Mutating an antibody against a Bacteroidota HMA domain protein

The target, an HMA domain-containing protein from Bacteroidota: MKRAKLLIVFLLVTIAFSSNAQSKKLVKESFKVWGKCDMCQERIEDFSYEIEGVKFCRWNISTKIFNVKYDPKKTSTEKIQKAIASIGHDTELYSAKEEDYNNLHFCCKYERKK

The starting antibody, heavy-chain and light-chain variable domains: VH: EVQLLESGGDLIQPGGSLRLSCAASGVTRGLRSMSWVRQAPGKGLEWVSIIFASGSTYYADSVKGRFTISRDNSKNTLYLQMHSLRAEDTAVYYCARLESLDYRFVWGKGTTVTVSS VL: DIVMTQSPSFLSASVGDRVTITCRASQGVVINLAWYQQKPGKAPKLLIQAASTLASGVPSRFSGSGSGTEFTLTISSLQPEDFATYYCQQDYDLPFTFGQGTKVEIK

Computed backbone of the complex, before any changes:
Amino acid sequence: MKRAKLLIVFLLVTIAFSSNAQSKKLVKESFKVWGKCDMCQERIEDFSYEIEGVKFCRWNISTKIFNVKYDPKKTSTEKIQKAIASIGHDTELYSAKEEDYNNLHFCCKYERKK
Amino acid sequence: EVQLLESGGDLIQPGGSLRLSCAASGVTRGLRSMSWVRQAPGKGLEWVSIIFASGSTYYADSVKGRFTISRDNSKNTLYLQMHSLRAEDTAVYYCARLESLDYRFVWGKGTTVTVSS
Amino acid sequence: DIVMTQSPSFLSASVGDRVTITCRASQGVVINLAWYQQKPGKAPKLLIQAASTLASGVPSRFSGSGSGTEFTLTISSLQPEDFATYYCQQDYDLPFTFGQGTKVEIK
């Protein structure tokens, strides 16, 4: 009786401790990404999901705010913003190259970052 | 690999209604942006409609008010509901999926709609 | 709507010929211009996107050039499998309109 109760309590503690030790912690970040239309939303989101470590993202067409959750062991806000700029969309930290901006669809031709 | 298969094309009388379907396979994040393009016998390609990933829809003037584009993401299926059909709507109808990174469309095989009395 | 006009509408050529097809837009489309090949009974096949970028698996004898309102598709040495109808499409602004087509036939 007493030994079995102690074993159950000890096992539950070790399981809980092990589970906590294996928990992932994701970083939530928000930053402006320049864009204009539904095609921009699809581009920015679909491309961002291909970035290693990005677990969730959403770009709001009206506010231009990009919300992202990512694994900080695999990527960073700087890497994410640089990657998004590489497909023609200005971000807070990086401006897209003129060539990449010029290759955007007309509805994606946003007013560039100043 | 994305593959698209249209169905529901038929012979129908003027004024009739018909619904086309486009089943998608090989999609990982759903249908996203999808379009219909048609081609009348012996004629060129004519863009018909698009539905964006956001749900926003656009139509060619020739079909506005008569056709409705929609999708069911749980079935990975695109629809074109057609009403008040006319002889000039006779065509092969293709569905196409927009690959938004490079603005490239992947095309289905087409389904034939014939509107005649 | 942006009107796309192809020239010529019809072209007769021999295997080995250099073929040039022109597409004009009624207003500037920057480089948002695609070229398609279509054979009878088949869906269109993408050849060129963004005016000059060759699609995957397309032979290098195909090339595209131009910007703004004037675009060209070139086939450097026509092959038997290239006899088809060719369409340009602007993907600059909705509706994404097509040219009327250029039919390339054996001479």

The site on the target includes a helical stretch from D38 to E50, rich in acidic residues but also carrying M39, R43, F47 and Y49. It extends to R58, I87 and the segment from N102 to K109. Numbering runs sequentially along each chain, with no antibody scheme applied. Every structure and every change in binding here comes from computation, and none has been checked by experiment.

We begin with the starting antibody as the parent sequence, and it has no reliably modelled position on the target. The first variant changes heavy-chain S to K at position 33 and L to D at position 101, and predicted binding is weaker. Both mutations add charge to the loops, but with neither antibody reliably placed, contacts cannot explain the result.

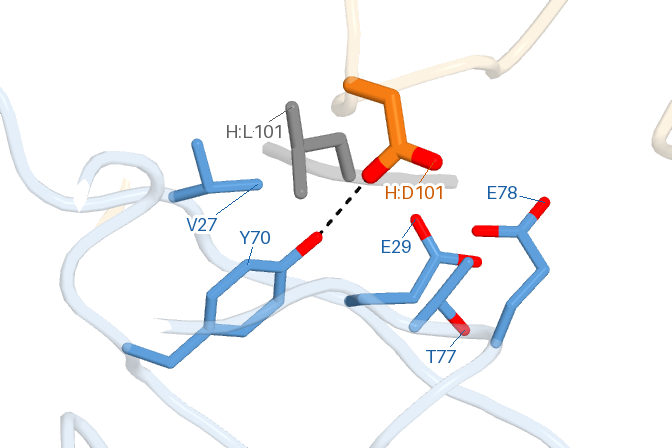
Heavy-chain L to D at position 101 near target V27, E29 and Y70, with the parent overlaid on the variant's pose, the old side chain gray, the new one orange and the target blue. The close-ups each come from a single predicted structure, whose polar contacts are dashed; a bond that most other predictions lack is treated as absent in the text.

Light-chain Y to D at position 92 is predicted to impair binding. A broad aromatic surface gives way to a small acid, though there is still no dependable structure to say why that matters.

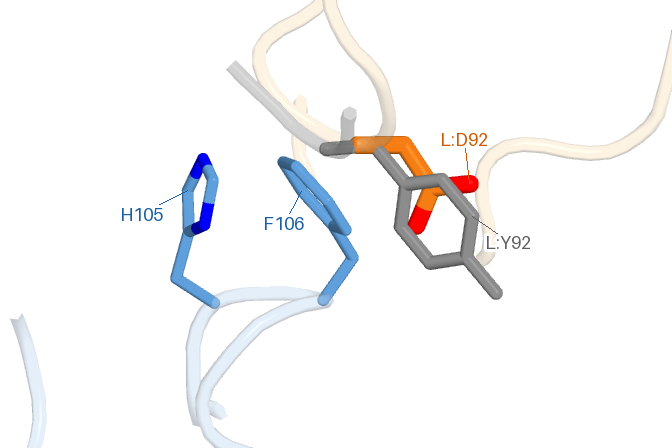
Light-chain Y to D at position 92, with target H105 and F106.

Next come heavy-chain R to Q at position 32 and F to Q at position 52, with light-chain Y to R at position 92. Together they are expected to hurt. The placement remains uncertain, and we cannot separate their effects.

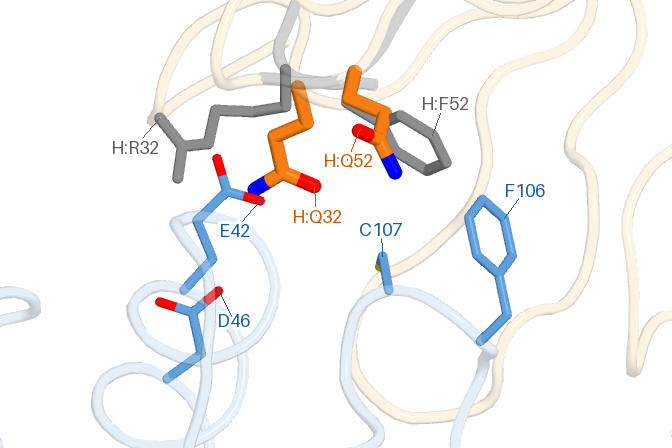
Heavy-chain R to Q at position 32 and F to Q at position 52, with target E42, D46 and F106, the parent overlaid on the variant's pose.

Heavy-chain S to K at position 56, paired with light-chain F to Y at position 96, is predicted to destabilize the complex. Again there are no trustworthy contacts to interpret.

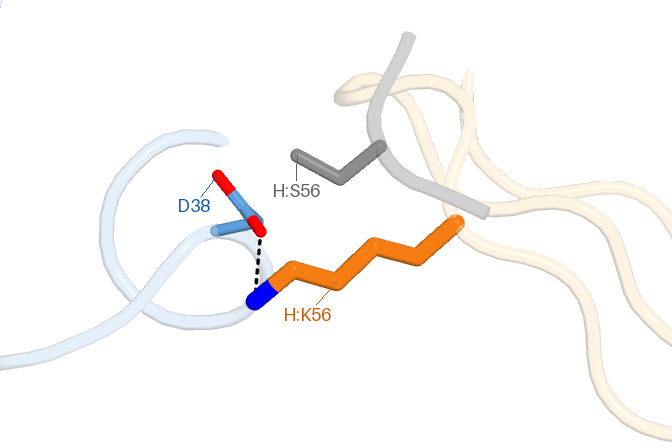
Heavy-chain S to K at position 56, with target D38.

Now take heavy-chain A to T at position 53 and S to A at position 100, with light-chain D to G at position 91. Predicted binding is much stronger, and a well-defined complex appears. Heavy-chain T53, in CDR-H2, hydrogen bonds to target E42, while A100, in CDR-H3, nestles against target E42 and R43. Light-chain G91 only grazes target H105. A new hydroxyl for the glutamate and one less acid facing an acidic site could both contribute, but the credit belongs to the set. This becomes the parent sequence.

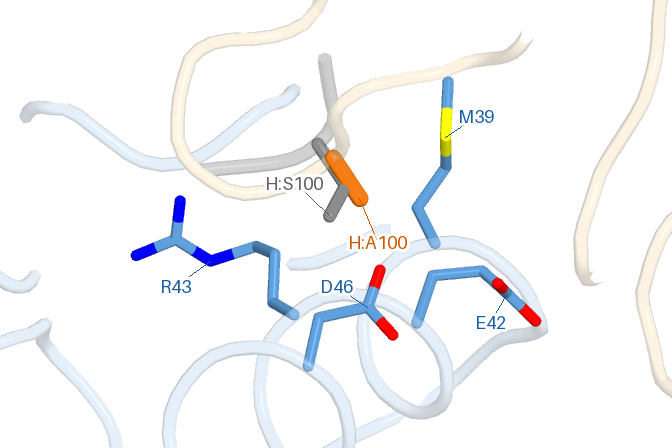
Heavy-chain S to A at position 100, with target M39, E42, R43 and D46.

Heavy-chain R to Y at position 29 and S to E at position 33 are predicted to destabilize the complex greatly. In the parent, R29 forms a salt bridge with target D46 and leans on target Y49, and S33 hydrogen bonds to target E42. The variant loses its defined placement, plausibly because it removes a favorable charge and puts one glutamate beside another.

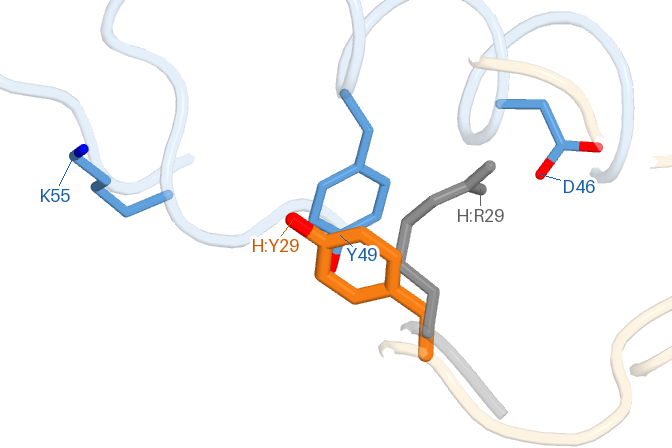
Heavy-chain R to Y at position 29, with target D46, Y49 and K55, the variant overlaid on the parent's pose.

Heavy-chain Y to H at position 58, with light-chain D to S at position 93, is predicted to improve binding. Heavy-chain Y58 only skims target D38, and the histidine makes no lasting contact. Light-chain S93 keeps a backbone hydrogen bond to target H105 but gives up contact with F106, and the salt bridge from heavy-chain R29 to target D46 drops out. These contacts do not explain the gain, although shedding negative charge may help. Both mutations join the parent sequence.

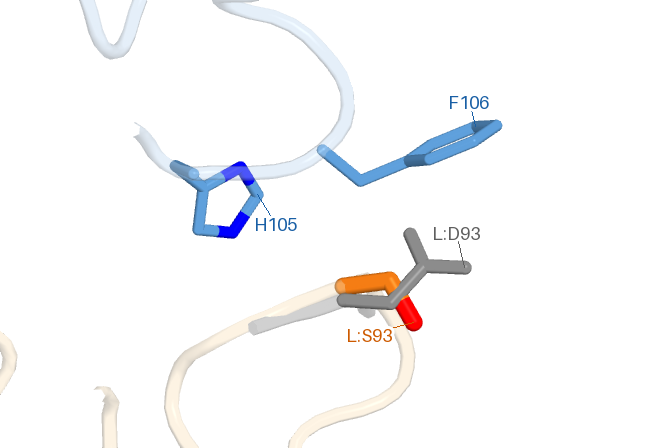
Light-chain D to S at position 93, with target H105 and F106.

With heavy-chain Y to L at position 103, predicted binding is weaker. This CDR-H3 tyrosine lies against target M39, R43 and H105, and hydrogen bonds to R43 and the H105 backbone. Leucine keeps only the packing with H105, and heavy-chain L101 loses touch with target I87. The ring and hydroxyl seem suited to spanning the two parts of the site.

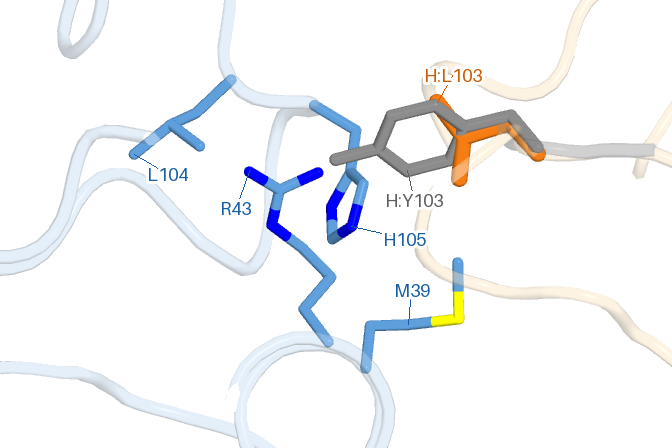
Heavy-chain Y to L at position 103, with target M39, R43, L104 and H105.

Heavy-chain S to A at position 33 is predicted to stabilize the complex greatly. Alanine gives up a hydrogen bond to target E42 but retains the backbone bond and close packing. Around it, heavy-chain F52 gains contact with that glutamate, T53 adds a backbone hydrogen bond to it, and Y103 reaches target L104. Removing the hydroxyl probably lets the loops close more snugly around the glutamate. We carry this mutation forward.

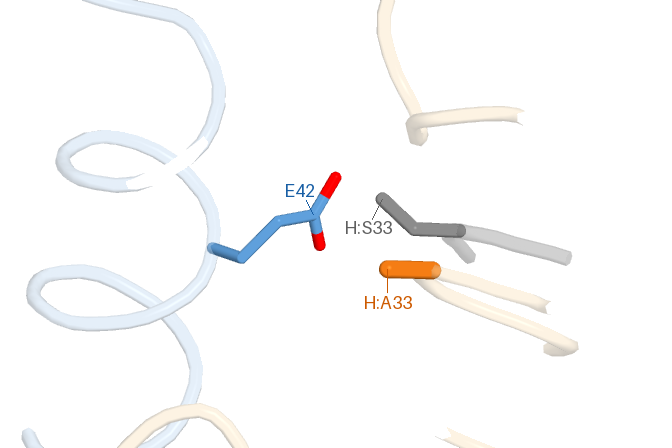
Heavy-chain S to A at position 33, with target E42.

Light-chain S to Y at position 93 leaves predicted binding about the same. Where serine brushes target H105 and F106, tyrosine rests against F106. Light-chain Y92 also gains contact with target L104, and L94 a backbone hydrogen bond to target H105. The extra contacts bring no clear benefit, so serine stays.

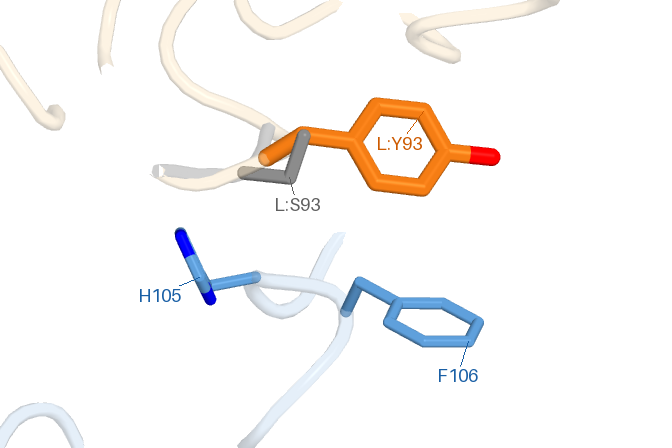
Light-chain S to Y at position 93, with target H105 and F106.

The pairing of heavy-chain R to D at position 32 and Y to N at position 103 is expected to hurt badly. R32, in CDR-H1, forms salt bridges with target E42, E45 and D46, despite lying near the like-charged target R58. Aspartate would face those acids with the same charge, and asparagine lacks the tyrosine's reach. Either could explain why the variant no longer settles on the target.

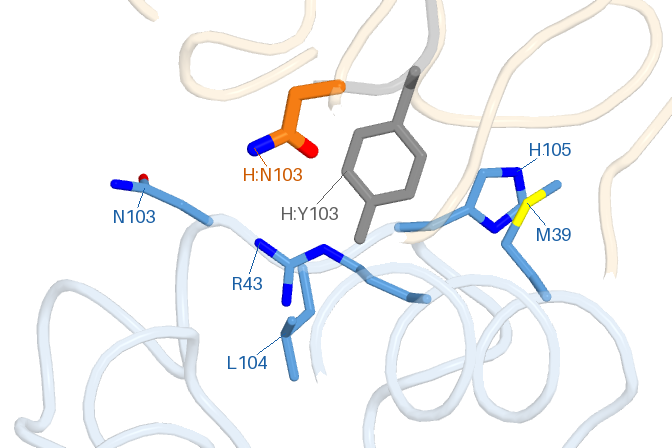
Heavy-chain Y to N at position 103, with target M39, R43, L104 and H105, the variant overlaid on the parent's pose.

Heavy-chain F to W at position 52 and S to N at position 56, with light-chain S to H at position 93, make little difference to predicted binding. Tryptophan covers target D38, M39 and E42 as phenylalanine does, asparagine preserves the hydrogen bond to D38, and histidine meets F106. Light-chain Y92 gains a hydrogen bond to target K109, but heavy-chain A33 loses its bond to target E42 and light-chain F96 leaves target H105. Gains and losses may cancel, and the parent sequence stands.

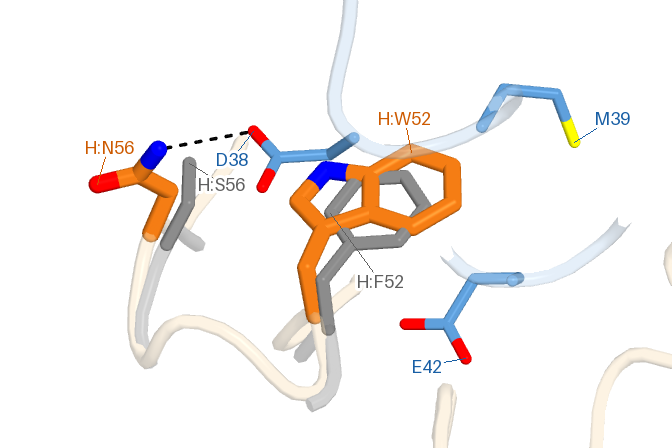
Heavy-chain F to W at position 52 and S to N at position 56, with target D38, M39 and E42.

Heavy-chain R to K at position 32 and L to F at position 98 are predicted to impair binding. Lysine keeps the charge but merely touches target D46, without the salt bridges, suggesting that arginine's broad guanidinium group matters. Phenylalanine contacts target M39 as leucine does, yet light-chain F96 loses that methionine and heavy-chain S54 loses its hydrogen bond to target D38. Either mutation could be responsible.

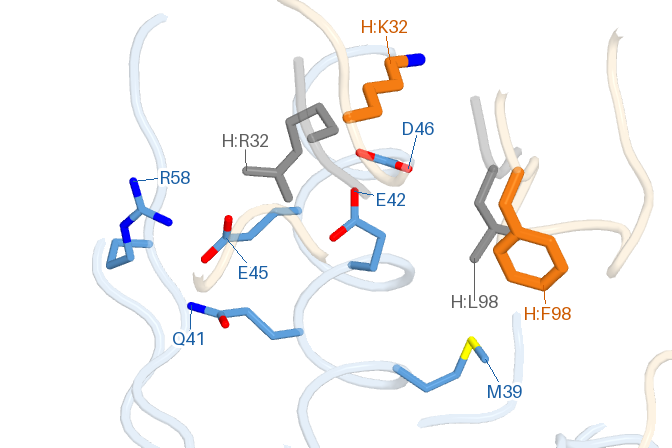
Heavy-chain R to K at position 32 and L to F at position 98, with target M39, E42, E45, D46 and R58.

Predicted binding is much weaker with heavy-chain R to S at position 32 and light-chain L to F at position 94. Serine hydrogen bonds to target E42 and D46 but cannot offset their charge. Phenylalanine lies against target M39 and H105, where leucine only skims H105. The missing salt bridges are the likelier cause, though this pair cannot prove it.

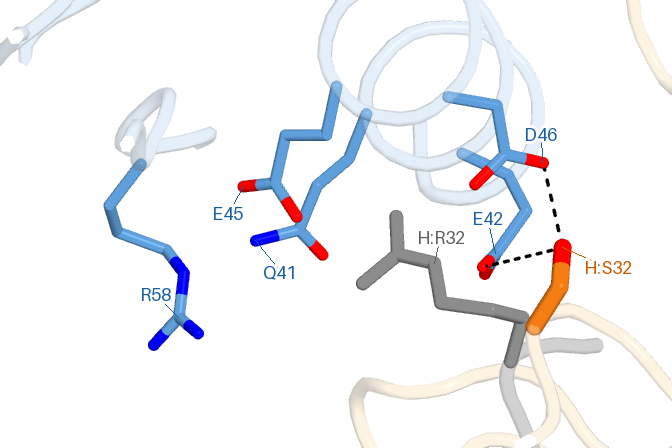
Heavy-chain R to S at position 32, with target E42, E45, D46 and R58.

Light-chain V to T at position 30, in CDR-L1, has essentially no predicted effect. The side chains are similar in shape and both sit against target N103, so the hydroxyl seems to add nothing. We keep valine.

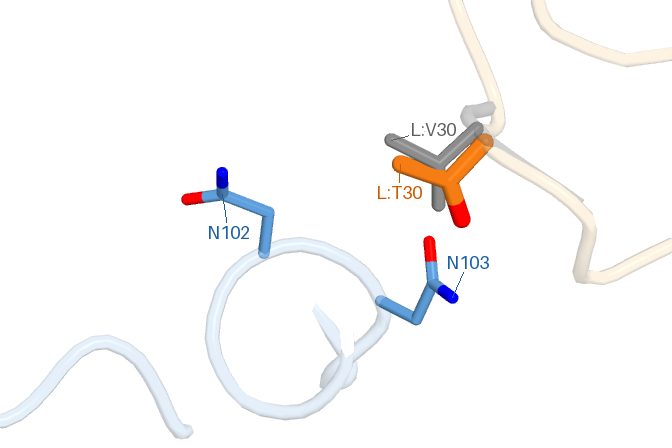
Light-chain V to T at position 30, with target N102 and N103.

Heavy-chain A to S at position 100 and light-chain G to D at position 91 restore two starting residues, and are predicted to impair binding severely. Serine keeps alanine's contacts and adds hydrogen bonds to target D46 and the backbone of E42 and R43. Aspartate, like glycine, hardly meets target H105. Elsewhere, heavy-chain A33 loses its bond to target E42, heavy-chain Y103 leaves target L104, and light-chain N32 loses its bond to the target N103 backbone. The hydroxyl, the acid or both apparently disturb the wider fit.

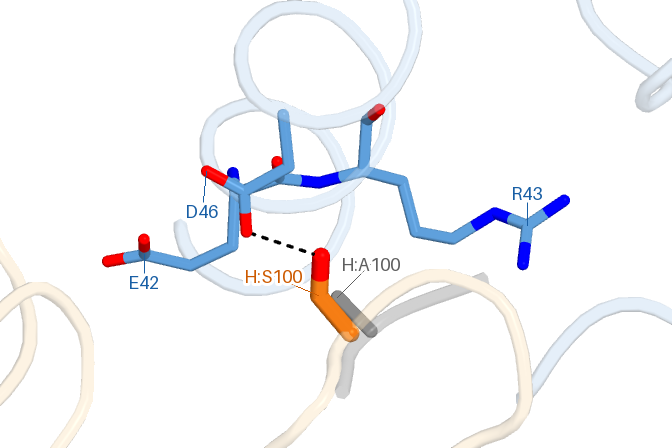
Heavy-chain A to S at position 100, with target E42, R43 and D46.

Heavy-chain F to R at position 52 is expected to hurt a great deal. Arginine forms salt bridges with target D38 and E42, but gives up the ring's packing against them and M39. Heavy-chain R32 and A33 also lose their salt bridge and backbone bond, respectively, to target E42. The new charge seems to compete for a glutamate that is already well served.

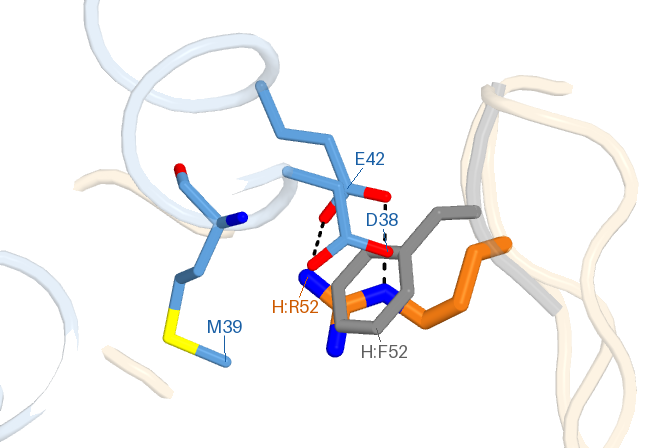
Heavy-chain F to R at position 52, with target D38, M39 and E42.

Heavy-chain A to I at position 33 and F to K at position 52, with light-chain L to Y at position 94, are predicted to destabilize the complex sharply. No reliable placement survives. Isoleucine may crowd target E42, lysine removes the ring beside target M39, and tyrosine adds bulk near target H105, but their shares are unknown.

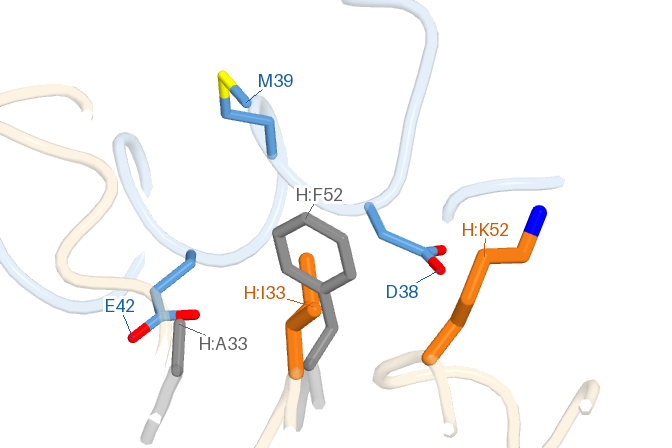
Heavy-chain F to K at position 52 and A to I at position 33, with target D38, M39 and E42.

The best design overall carries heavy-chain A33, T53, H58 and A100 with light-chain G91 and S93. Its predicted binding is much stronger than at the start, and its interface is confidently modelled.

Its sequence is: VH: EVQLLESGGDLIQPGGSLRLSCAASGVTRGLRAMSWVRQAPGKGLEWVSIIFTSGSTHYADSVKGRFTISRDNSKNTLYLQMHSLRAEDTAVYYCARLEALDYRFVWGKGTTVTVSS VL: DIVMTQSPSFLSASVGDRVTITCRASQGVVINLAWYQQKPGKAPKLLIQAASTLASGVPSRFSGSGSGTEFTLTISSLQPEDFATYYCQQGYSLPFTFGQGTKVEIK

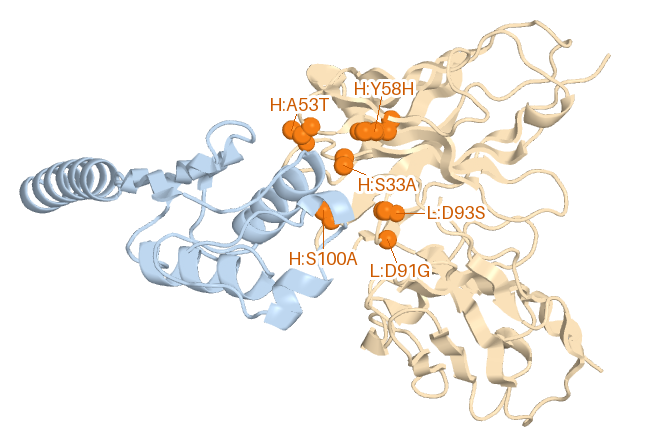
The whole final complex, with the target pale blue, the antibody pale orange and side chains that differ from the start as orange spheres.

So what does this target want? Along its acidic helix, the predictions favor heavy-chain arginine at position 32 facing target E42, E45 and D46, supported by R29, which pairs with target D46 in the final model. Close to target E42 they favor a small nonpolar alanine at heavy-chain position 33 and, as part of a set, T53 and A100 with light-chain G91. Heavy-chain S54 and S56 supply hydrogen bonds to target D38.

Around target M39, the predictions favor an aromatic ring at heavy-chain position 52 and tyrosine at 103, which links the helix to target H105. Heavy-chain L98 and light-chain F96 also meet the methionine, heavy-chain L101 covers target F47 and I87, and light-chain Y92 holds target H105 and F106. Light-chain positions 30 and 93 tolerate the neutral alternatives tried.

The predictions argue against adding acids to these loops, enlarging heavy-chain position 33, or trading the aromatic ring at heavy-chain position 52 for a positive charge. They favor a new hydrogen bond or salt bridge only when it leaves the surrounding fit intact.